The target is an XRE family transcriptional regulator from Rothia, possibly just one domain of it.

Target sequence: MSYKEQIARNVRAEMARQGLTQRELATVLNVSRQSVNSRLTCKVEFKVNELKLIADHLGIDVENLYKTSGAQVVAA

Starting nanobody binder, numbered sequentially along the chain: QVQLVESGGGLVQAEGSLRLSCLVSGDVFSTHNLGWYRQAPGKQREFVARILPNGLAFYADSVRGRFTISKDNSKKTLYLQMGSLQPEDTAVYYCRLIIPSNYWGQGTQVTVSS

Modelled complex:
Amino acid sequence: MSYKEQIARNVRAEMARQGLTQRELATVLNVSRQSVNSRLTCKVEFKVNELKLIADHLGIDVENLYKTSGAQVVAA
Amino acid sequence: QVQLVESGGGLVQAEGSLRLSCLVSGDVFSTHNLGWYRQAPGKQREFVARILPNGLAFYADSVRGRFTISKDNSKKTLYLQMGSLQPEDTAVYYCRLIIPSNYWGQGTQVTVSS
């Protein structure tokens, strides 16, 4: 699994955990829902500033969006 | 220092209504996202509703159309109007100031009997 696919998976996991829809995410990022879908399906990478906007919106540390499965113990 | 105090919970019959309140101390009320979350016994805390500083609101699918989040900046109070309540809405409801420091209230119990 590529790093961009891992990031997209982490974003989807946080969306599910926190009830963030693609519509709300489009508002947060100030893009179309189609652009959100392109990022979530890995057609386009999330930008660093976009991940920070998501993290701030949900009140989480942005590092949670960069984690890999093997990094969970290290990242806490 | 920020404190959040929920009130308005109680026992209500199915199809009934309740209004929850959350008083937020501190200067950050009008400038940050605010939200309601709930936790039923034996389950993880789940999102209910979120309101942005500009007044835009977002809802969990399970409550959309039945619950309304709102706020009064002058009273520094967050509200959740809950209508058409069902037994599955039974939970402790928490208000949250959404910032990196994770401020939560202590919760208010809502119990919906059939």

All structures here, and all verdicts on whether binding strengthens, weakens or holds, come from computation rather than measurement.

## Variant 1

Q: What does R96P, in the binder's CDR3, do to the starting design?

A: It is predicted to destabilize the complex. In the parent (the best design so far), Arg96 hydrogen-bonds to target Gln18 and the backbone of target Leu58. The variant cannot be placed reliably, but proline is short and has no hydrogen-bond donor, which may explain the loss.

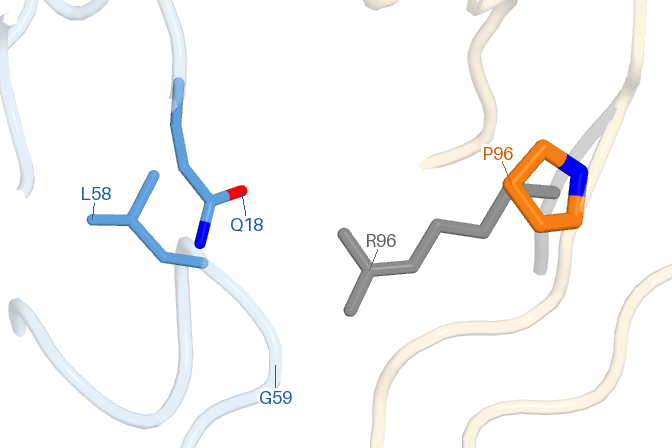
R96P overlaid on the parent's pose near target Gln18, Leu58 and Gly59, with the old side chain gray, the new one orange and target residues blue. Each close-up shows one of several predicted models, with close polar atoms joined by dashes; a bond that most other predictions lack is treated as absent in the text.

## Variant 2

Q: How does R96Y fare at the same position?

A: The complex is again predicted to be destabilized, and its arrangement is uncertain. Tyrosine can donate a hydrogen bond, but one hydroxyl on a rigid ring probably cannot cover target Gln18 and Leu58 as arginine does.

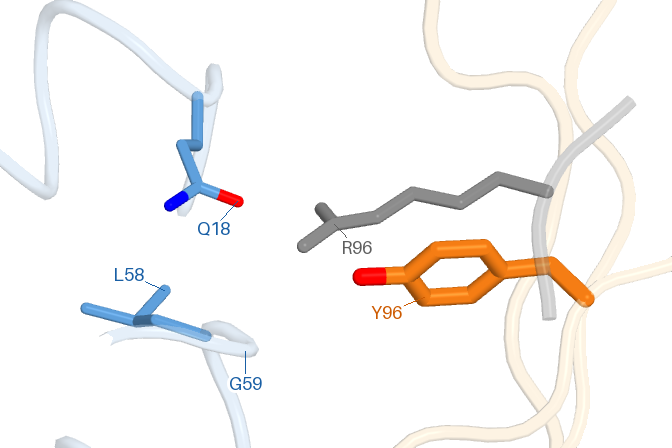
R96Y beside target Gln18, Leu58 and Gly59.

## Variant 3

Q: What follows from N33H in the binder's CDR1?

A: This replacement is predicted to destabilize the complex. Asn33 hydrogen-bonds to the side chain and backbone of target His57. No dependable model emerges with histidine, whose larger ring may not reproduce the amide's geometry.

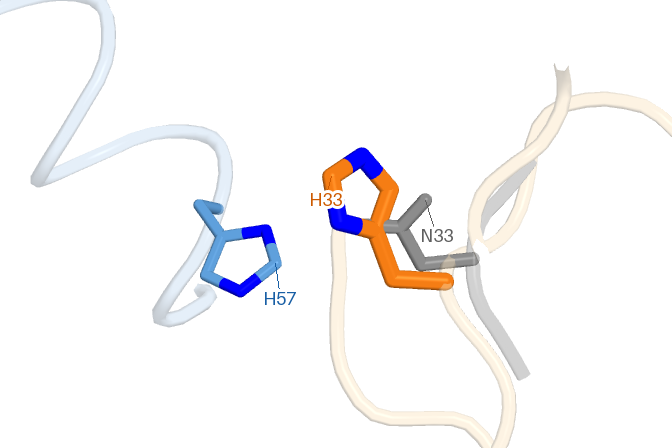
N33H next to target His57.

## Variant 4

Q: What is the effect of R50S in the binder's CDR2?

A: Destabilization is predicted. Arg50 packs against target Glu24, forms a salt bridge with it and hydrogen-bonds to the backbone of target Gln18. The variant's pose is unresolved, but serine seems to lack the reach and charge for this role.

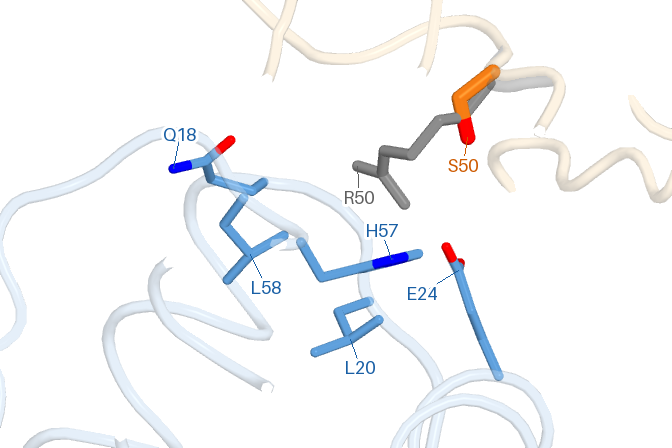
R50S overlaid on the parent's pose near target Gln18, Leu20, Glu24, His57 and Leu58.

## Variant 5

Q: And with R50W?

A: Tryptophan is also predicted to destabilize the complex, with no trustworthy placement. It offers bulk but no positive charge for target Glu24, suggesting that size alone cannot substitute for arginine.

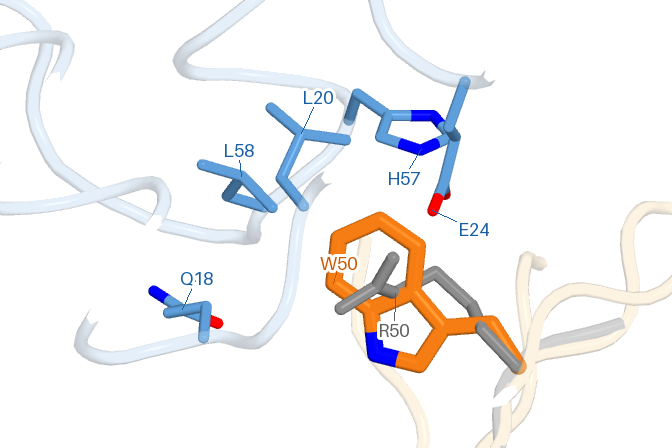
R50W overlaid on the parent's pose near target Gln18, Leu20, Glu24, His57 and Leu58.

## Variant 6

Q: What happens with I99S in the binder's CDR3?

A: Predicted stability is about the same, so the parent stays. Ile99 only grazes target Gly59, so there may be little to lose, although the serine variant's own contacts are uncertain.

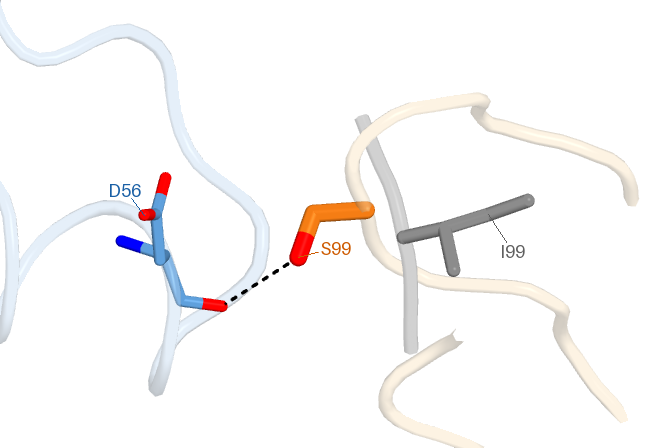
I99S with target Asp56.

## Variant 7

Q: How does the complex respond to L52H in the binder's CDR2?

A: It is predicted to be destabilized. Leu52 rests against target His57. The variant has no well-defined pose; a flat, more polar ring may suit that spot less than leucine's nonpolar branches.

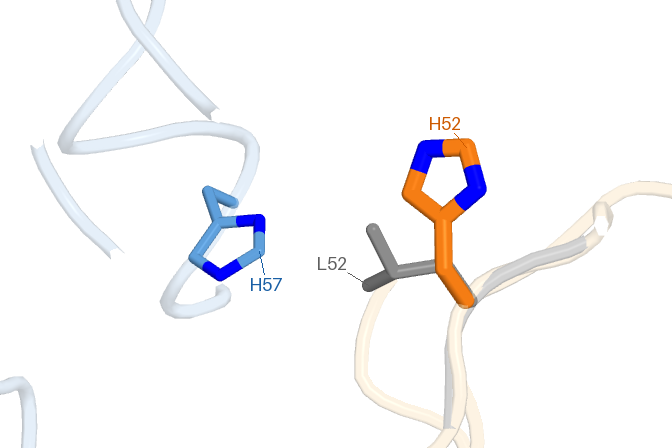
L52H overlaid on the parent's pose near target His57.

## Variant 8

Q: What does N33V do in the binder's CDR1?

A: Valine is predicted to destabilize the complex, leaving its geometry in doubt. Its side chain cannot hydrogen-bond to target His57. Together with the histidine result, this suggests the position needs asparagine's particular shape and polarity.

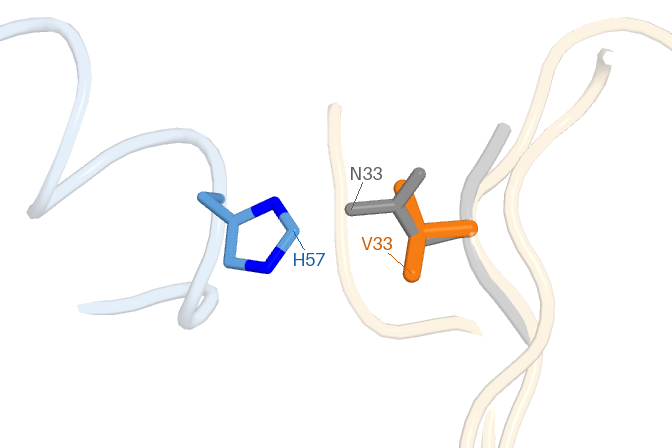
N33V overlaid on the parent's pose near target His57.

## Variant 9

Q: What comes of R50N in the binder's CDR2?

A: The prediction is a destabilized complex, without a reliable structure. Asparagine can donate hydrogen bonds, but it is short and neutral, so it probably cannot span target Gln18 and Glu24, and it offers no salt bridge.

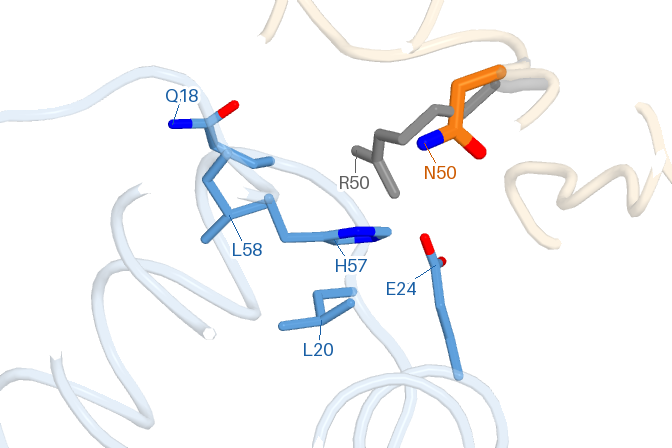
R50N overlaid on the parent's pose near target Gln18, Leu20, Glu24, His57 and Leu58.

## Variant 10

Q: What is the result of N102S in the binder's CDR3?

A: It is predicted to stabilize the complex and becomes the new parent. Asn102 brushes target Gly59, while Ser102 brushes Ala76 at the end of the target chain. Such faint contacts do not explain the gain.

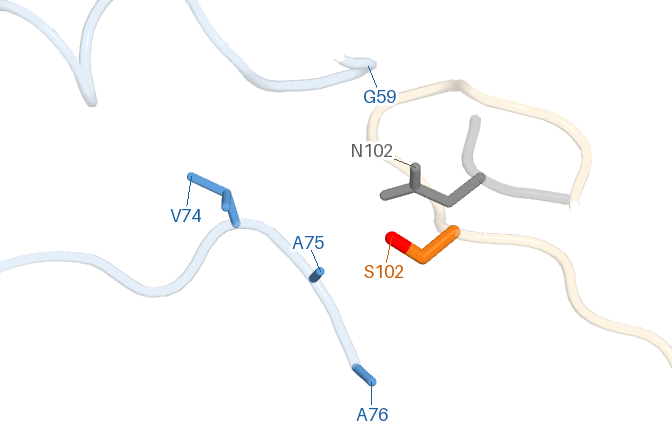
N102S with target Gly59, Val74, Ala75 and Ala76.

## Variant 11

Q: How does R50W fare in the parent carrying Ser102?

A: It is predicted to destabilize the complex strongly. In this parent, Arg50 hydrogen-bonds to the backbones of target Gln18 and Gly19 and keeps its salt bridge with Glu24. The variant cannot be positioned with confidence, and a neutral indole is unlikely to replace that network.

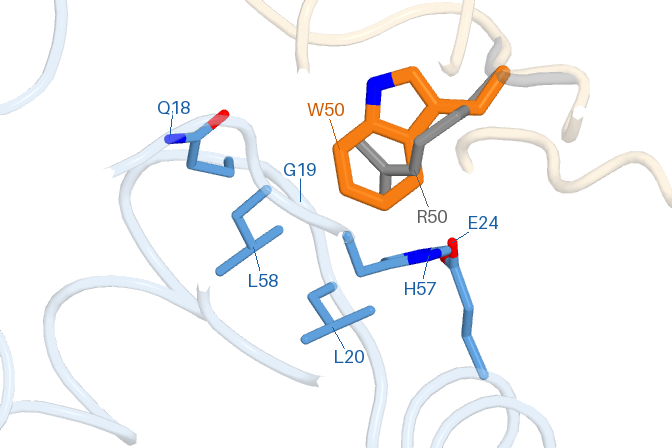
R50W overlaid on the parent's pose near target Gln18, Gly19, Leu20, Glu24, His57 and Leu58.

## Variant 12

Q: What about R50Y?

A: A large destabilization is predicted, and the pose is again unclear. Tyrosine's hydroxyl could supply a hydrogen bond, but presumably cannot both satisfy the target backbone and make up for the salt bridge to target Glu24.

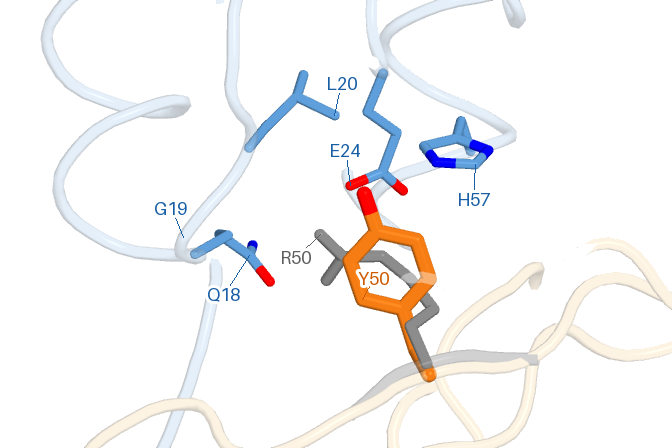
R50Y overlaid on the parent's pose near target Gln18, Gly19, Leu20, Glu24 and His57.

## Variant 13

Q: What does R96L do in the binder's CDR3?

A: Leucine is predicted to destabilize the complex greatly. Arg96 in this parent hydrogen-bonds to target Gln18, which a hydrocarbon side chain cannot do. The variant's placement is doubtful, but the proline, tyrosine and leucine results all point to a need for a long, flexible donor.

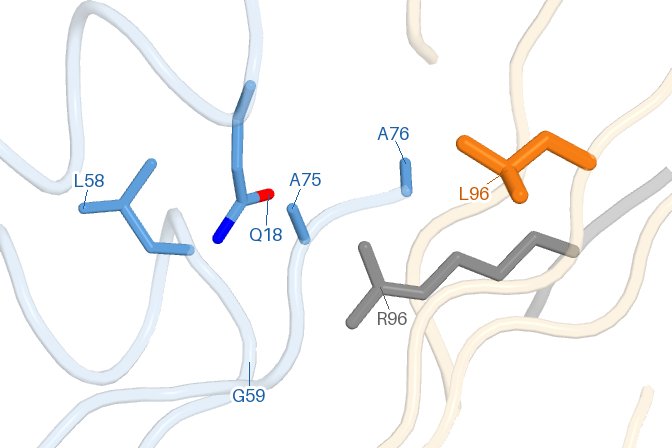
R96L with target Gln18, Leu58, Gly59, Ala75 and Ala76.

## Variant 14

Q: What follows from I98Y, also in the binder's CDR3?

A: This variant is predicted to stabilize the complex strongly, and it takes over as parent, keeping Ser102. Both Ile98 and Tyr98 pack against target Leu58. The partner is unchanged, so the gain may come from the broad ring covering that nonpolar surface more fully.

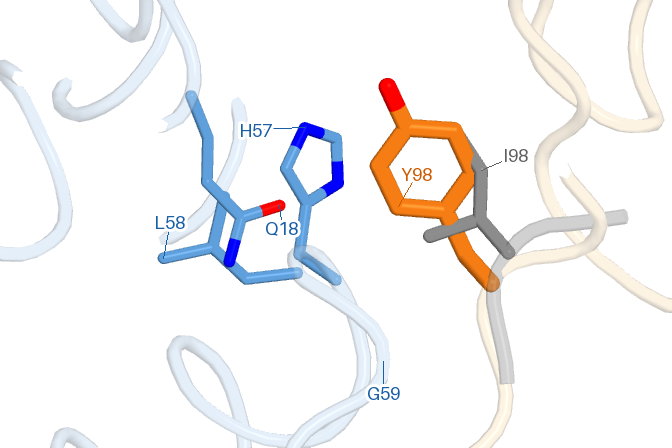
I98Y among target Gln18, His57, Leu58 and Gly59.

## Variant 15

Q: With Tyr98 in place, what is the effect of R50L?

A: The complex is predicted to be heavily destabilized, and no firm pose emerges. Leucine can neither pair with target Glu24 nor donate side-chain hydrogen bonds to the target backbone at Gln18 and Gly19. Every replacement tried here removes the positive charge, a plausible common cause.

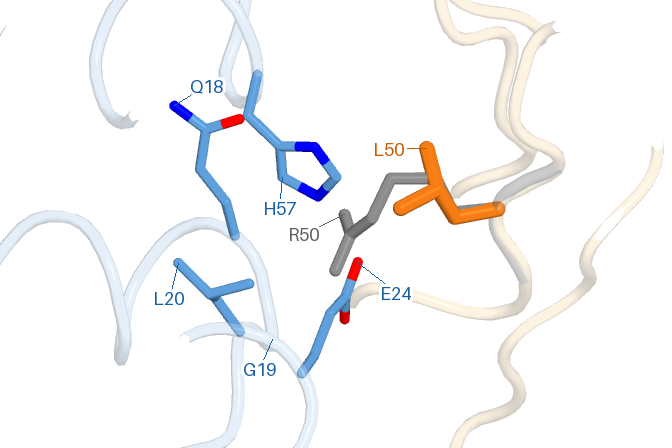
R50L overlaid on the parent's pose near target Gln18, Gly19, Leu20, Glu24 and His57.

## Variant 16

Q: What happens with Y98N in the binder's CDR3?

A: It is predicted to destabilize the complex sharply. Asn98 still lies against target Leu58 and adds a hydrogen bond to the backbone of target His57, while binder Arg50 loses its bond to the backbone of target Gly19. The new bond apparently cannot compensate for that loss and the missing ring.

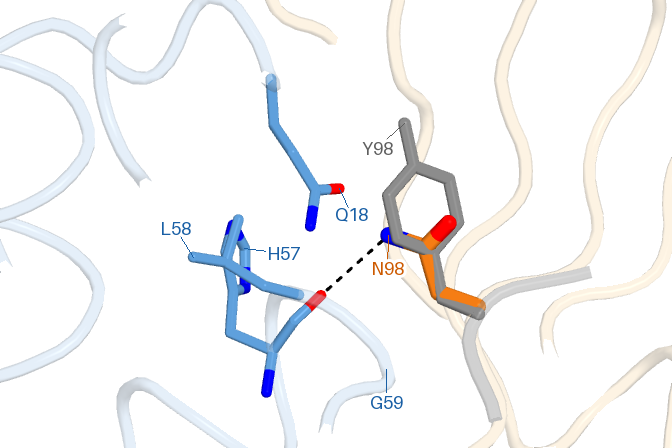
Y98N among target Gln18, His57, Leu58 and Gly59.

## Variant 17

Q: How does F58W in the binder's CDR2 fare?

A: Stabilization of the complex is predicted, and Trp58 joins Tyr98 and Ser102 in the new parent. In the previous parent, Phe58 packs against target Glu24; Trp58 extends across Arg23, Glu24 and Thr27. Its larger ring probably covers more of this target helix, including the nonpolar stems of the charged side chains.

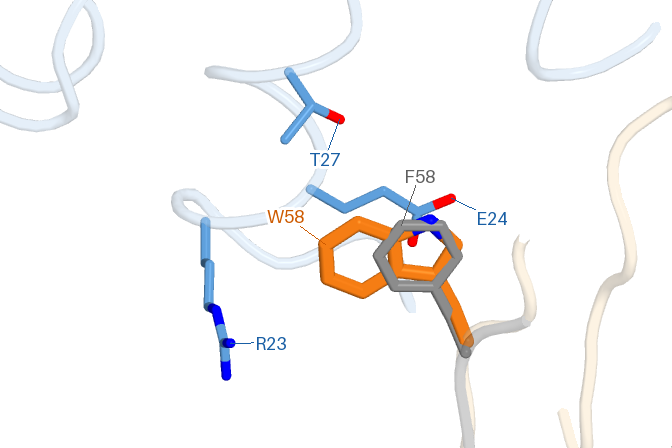
F58W beside target Arg23, Glu24 and Thr27.

## Variant 18

Q: What does A57T do in the binder's CDR2?

A: Predicted stability is essentially unchanged, and the replacement is not kept. Neither alanine nor threonine makes a lasting contact with the target, which fits the lack of effect.

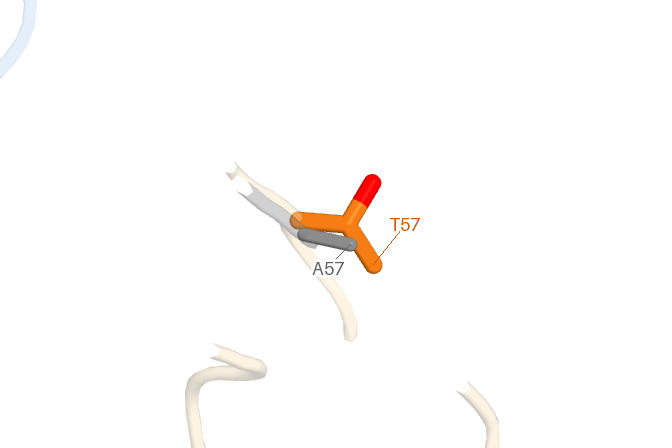
A57T, with no target residue close enough to be drawn.

## The final design

The best design is variant 17, carrying I98Y, N102S and F58W. It is predicted to form a much more stable complex than the starting design, and its interface is modelled with moderate confidence.

Final sequence: QVQLVESGGGLVQAEGSLRLSCLVSGDVFSTHNLGWYRQAPGKQREFVARILPNGLAWYADSVRGRFTISKDNSKKTLYLQMGSLQPEDTAVYYCRLYIPSSYWGQGTQVTVSS

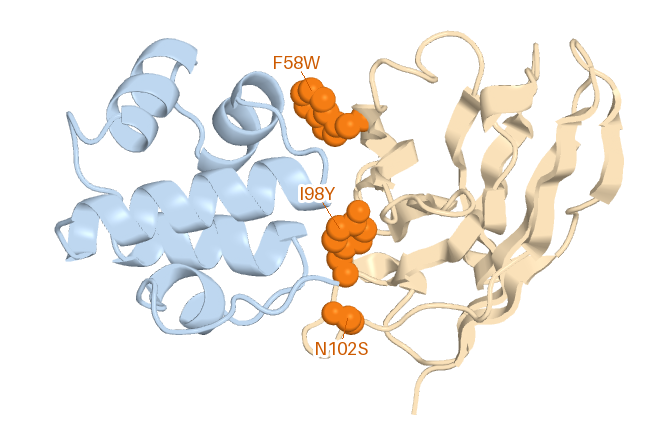
The whole final complex, with the target pale blue, the binder pale orange and the side chains that differ from the start as orange spheres.

## What the target wants

The predictions favor a polar core of long donors and a small amide. Binder Arg50 pairs with target Glu24 and bonds to the backbone at Gln18 and Gly19. Binder Arg96 bonds to target Gln18 and the backbone at Leu58 and Gly59, while binder Asn33 holds target His57.

Around this core, they favor broad rings and nonpolar packing: binder Tyr98 on target Leu58 and Gly59, binder Trp58 on the helix bearing target Arg23, Glu24 and Thr27, and binder Leu52 on target His57. Binder Tyr37 also bonds to target Gln18, Phe47 lies against target Gln18 and Gly19, and Pro100 against target Ile60, though none of these is varied. Serine is preferred to asparagine at binder position 102 for unclear reasons, and the replacements tried at binder positions 57 and 99 make little difference.

The predictions argue against neutral replacements for either arginine, histidine or valine in place of Asn33, histidine in place of Leu52, and trading the Tyr98 ring for a small polar side chain, even one that gains a hydrogen bond.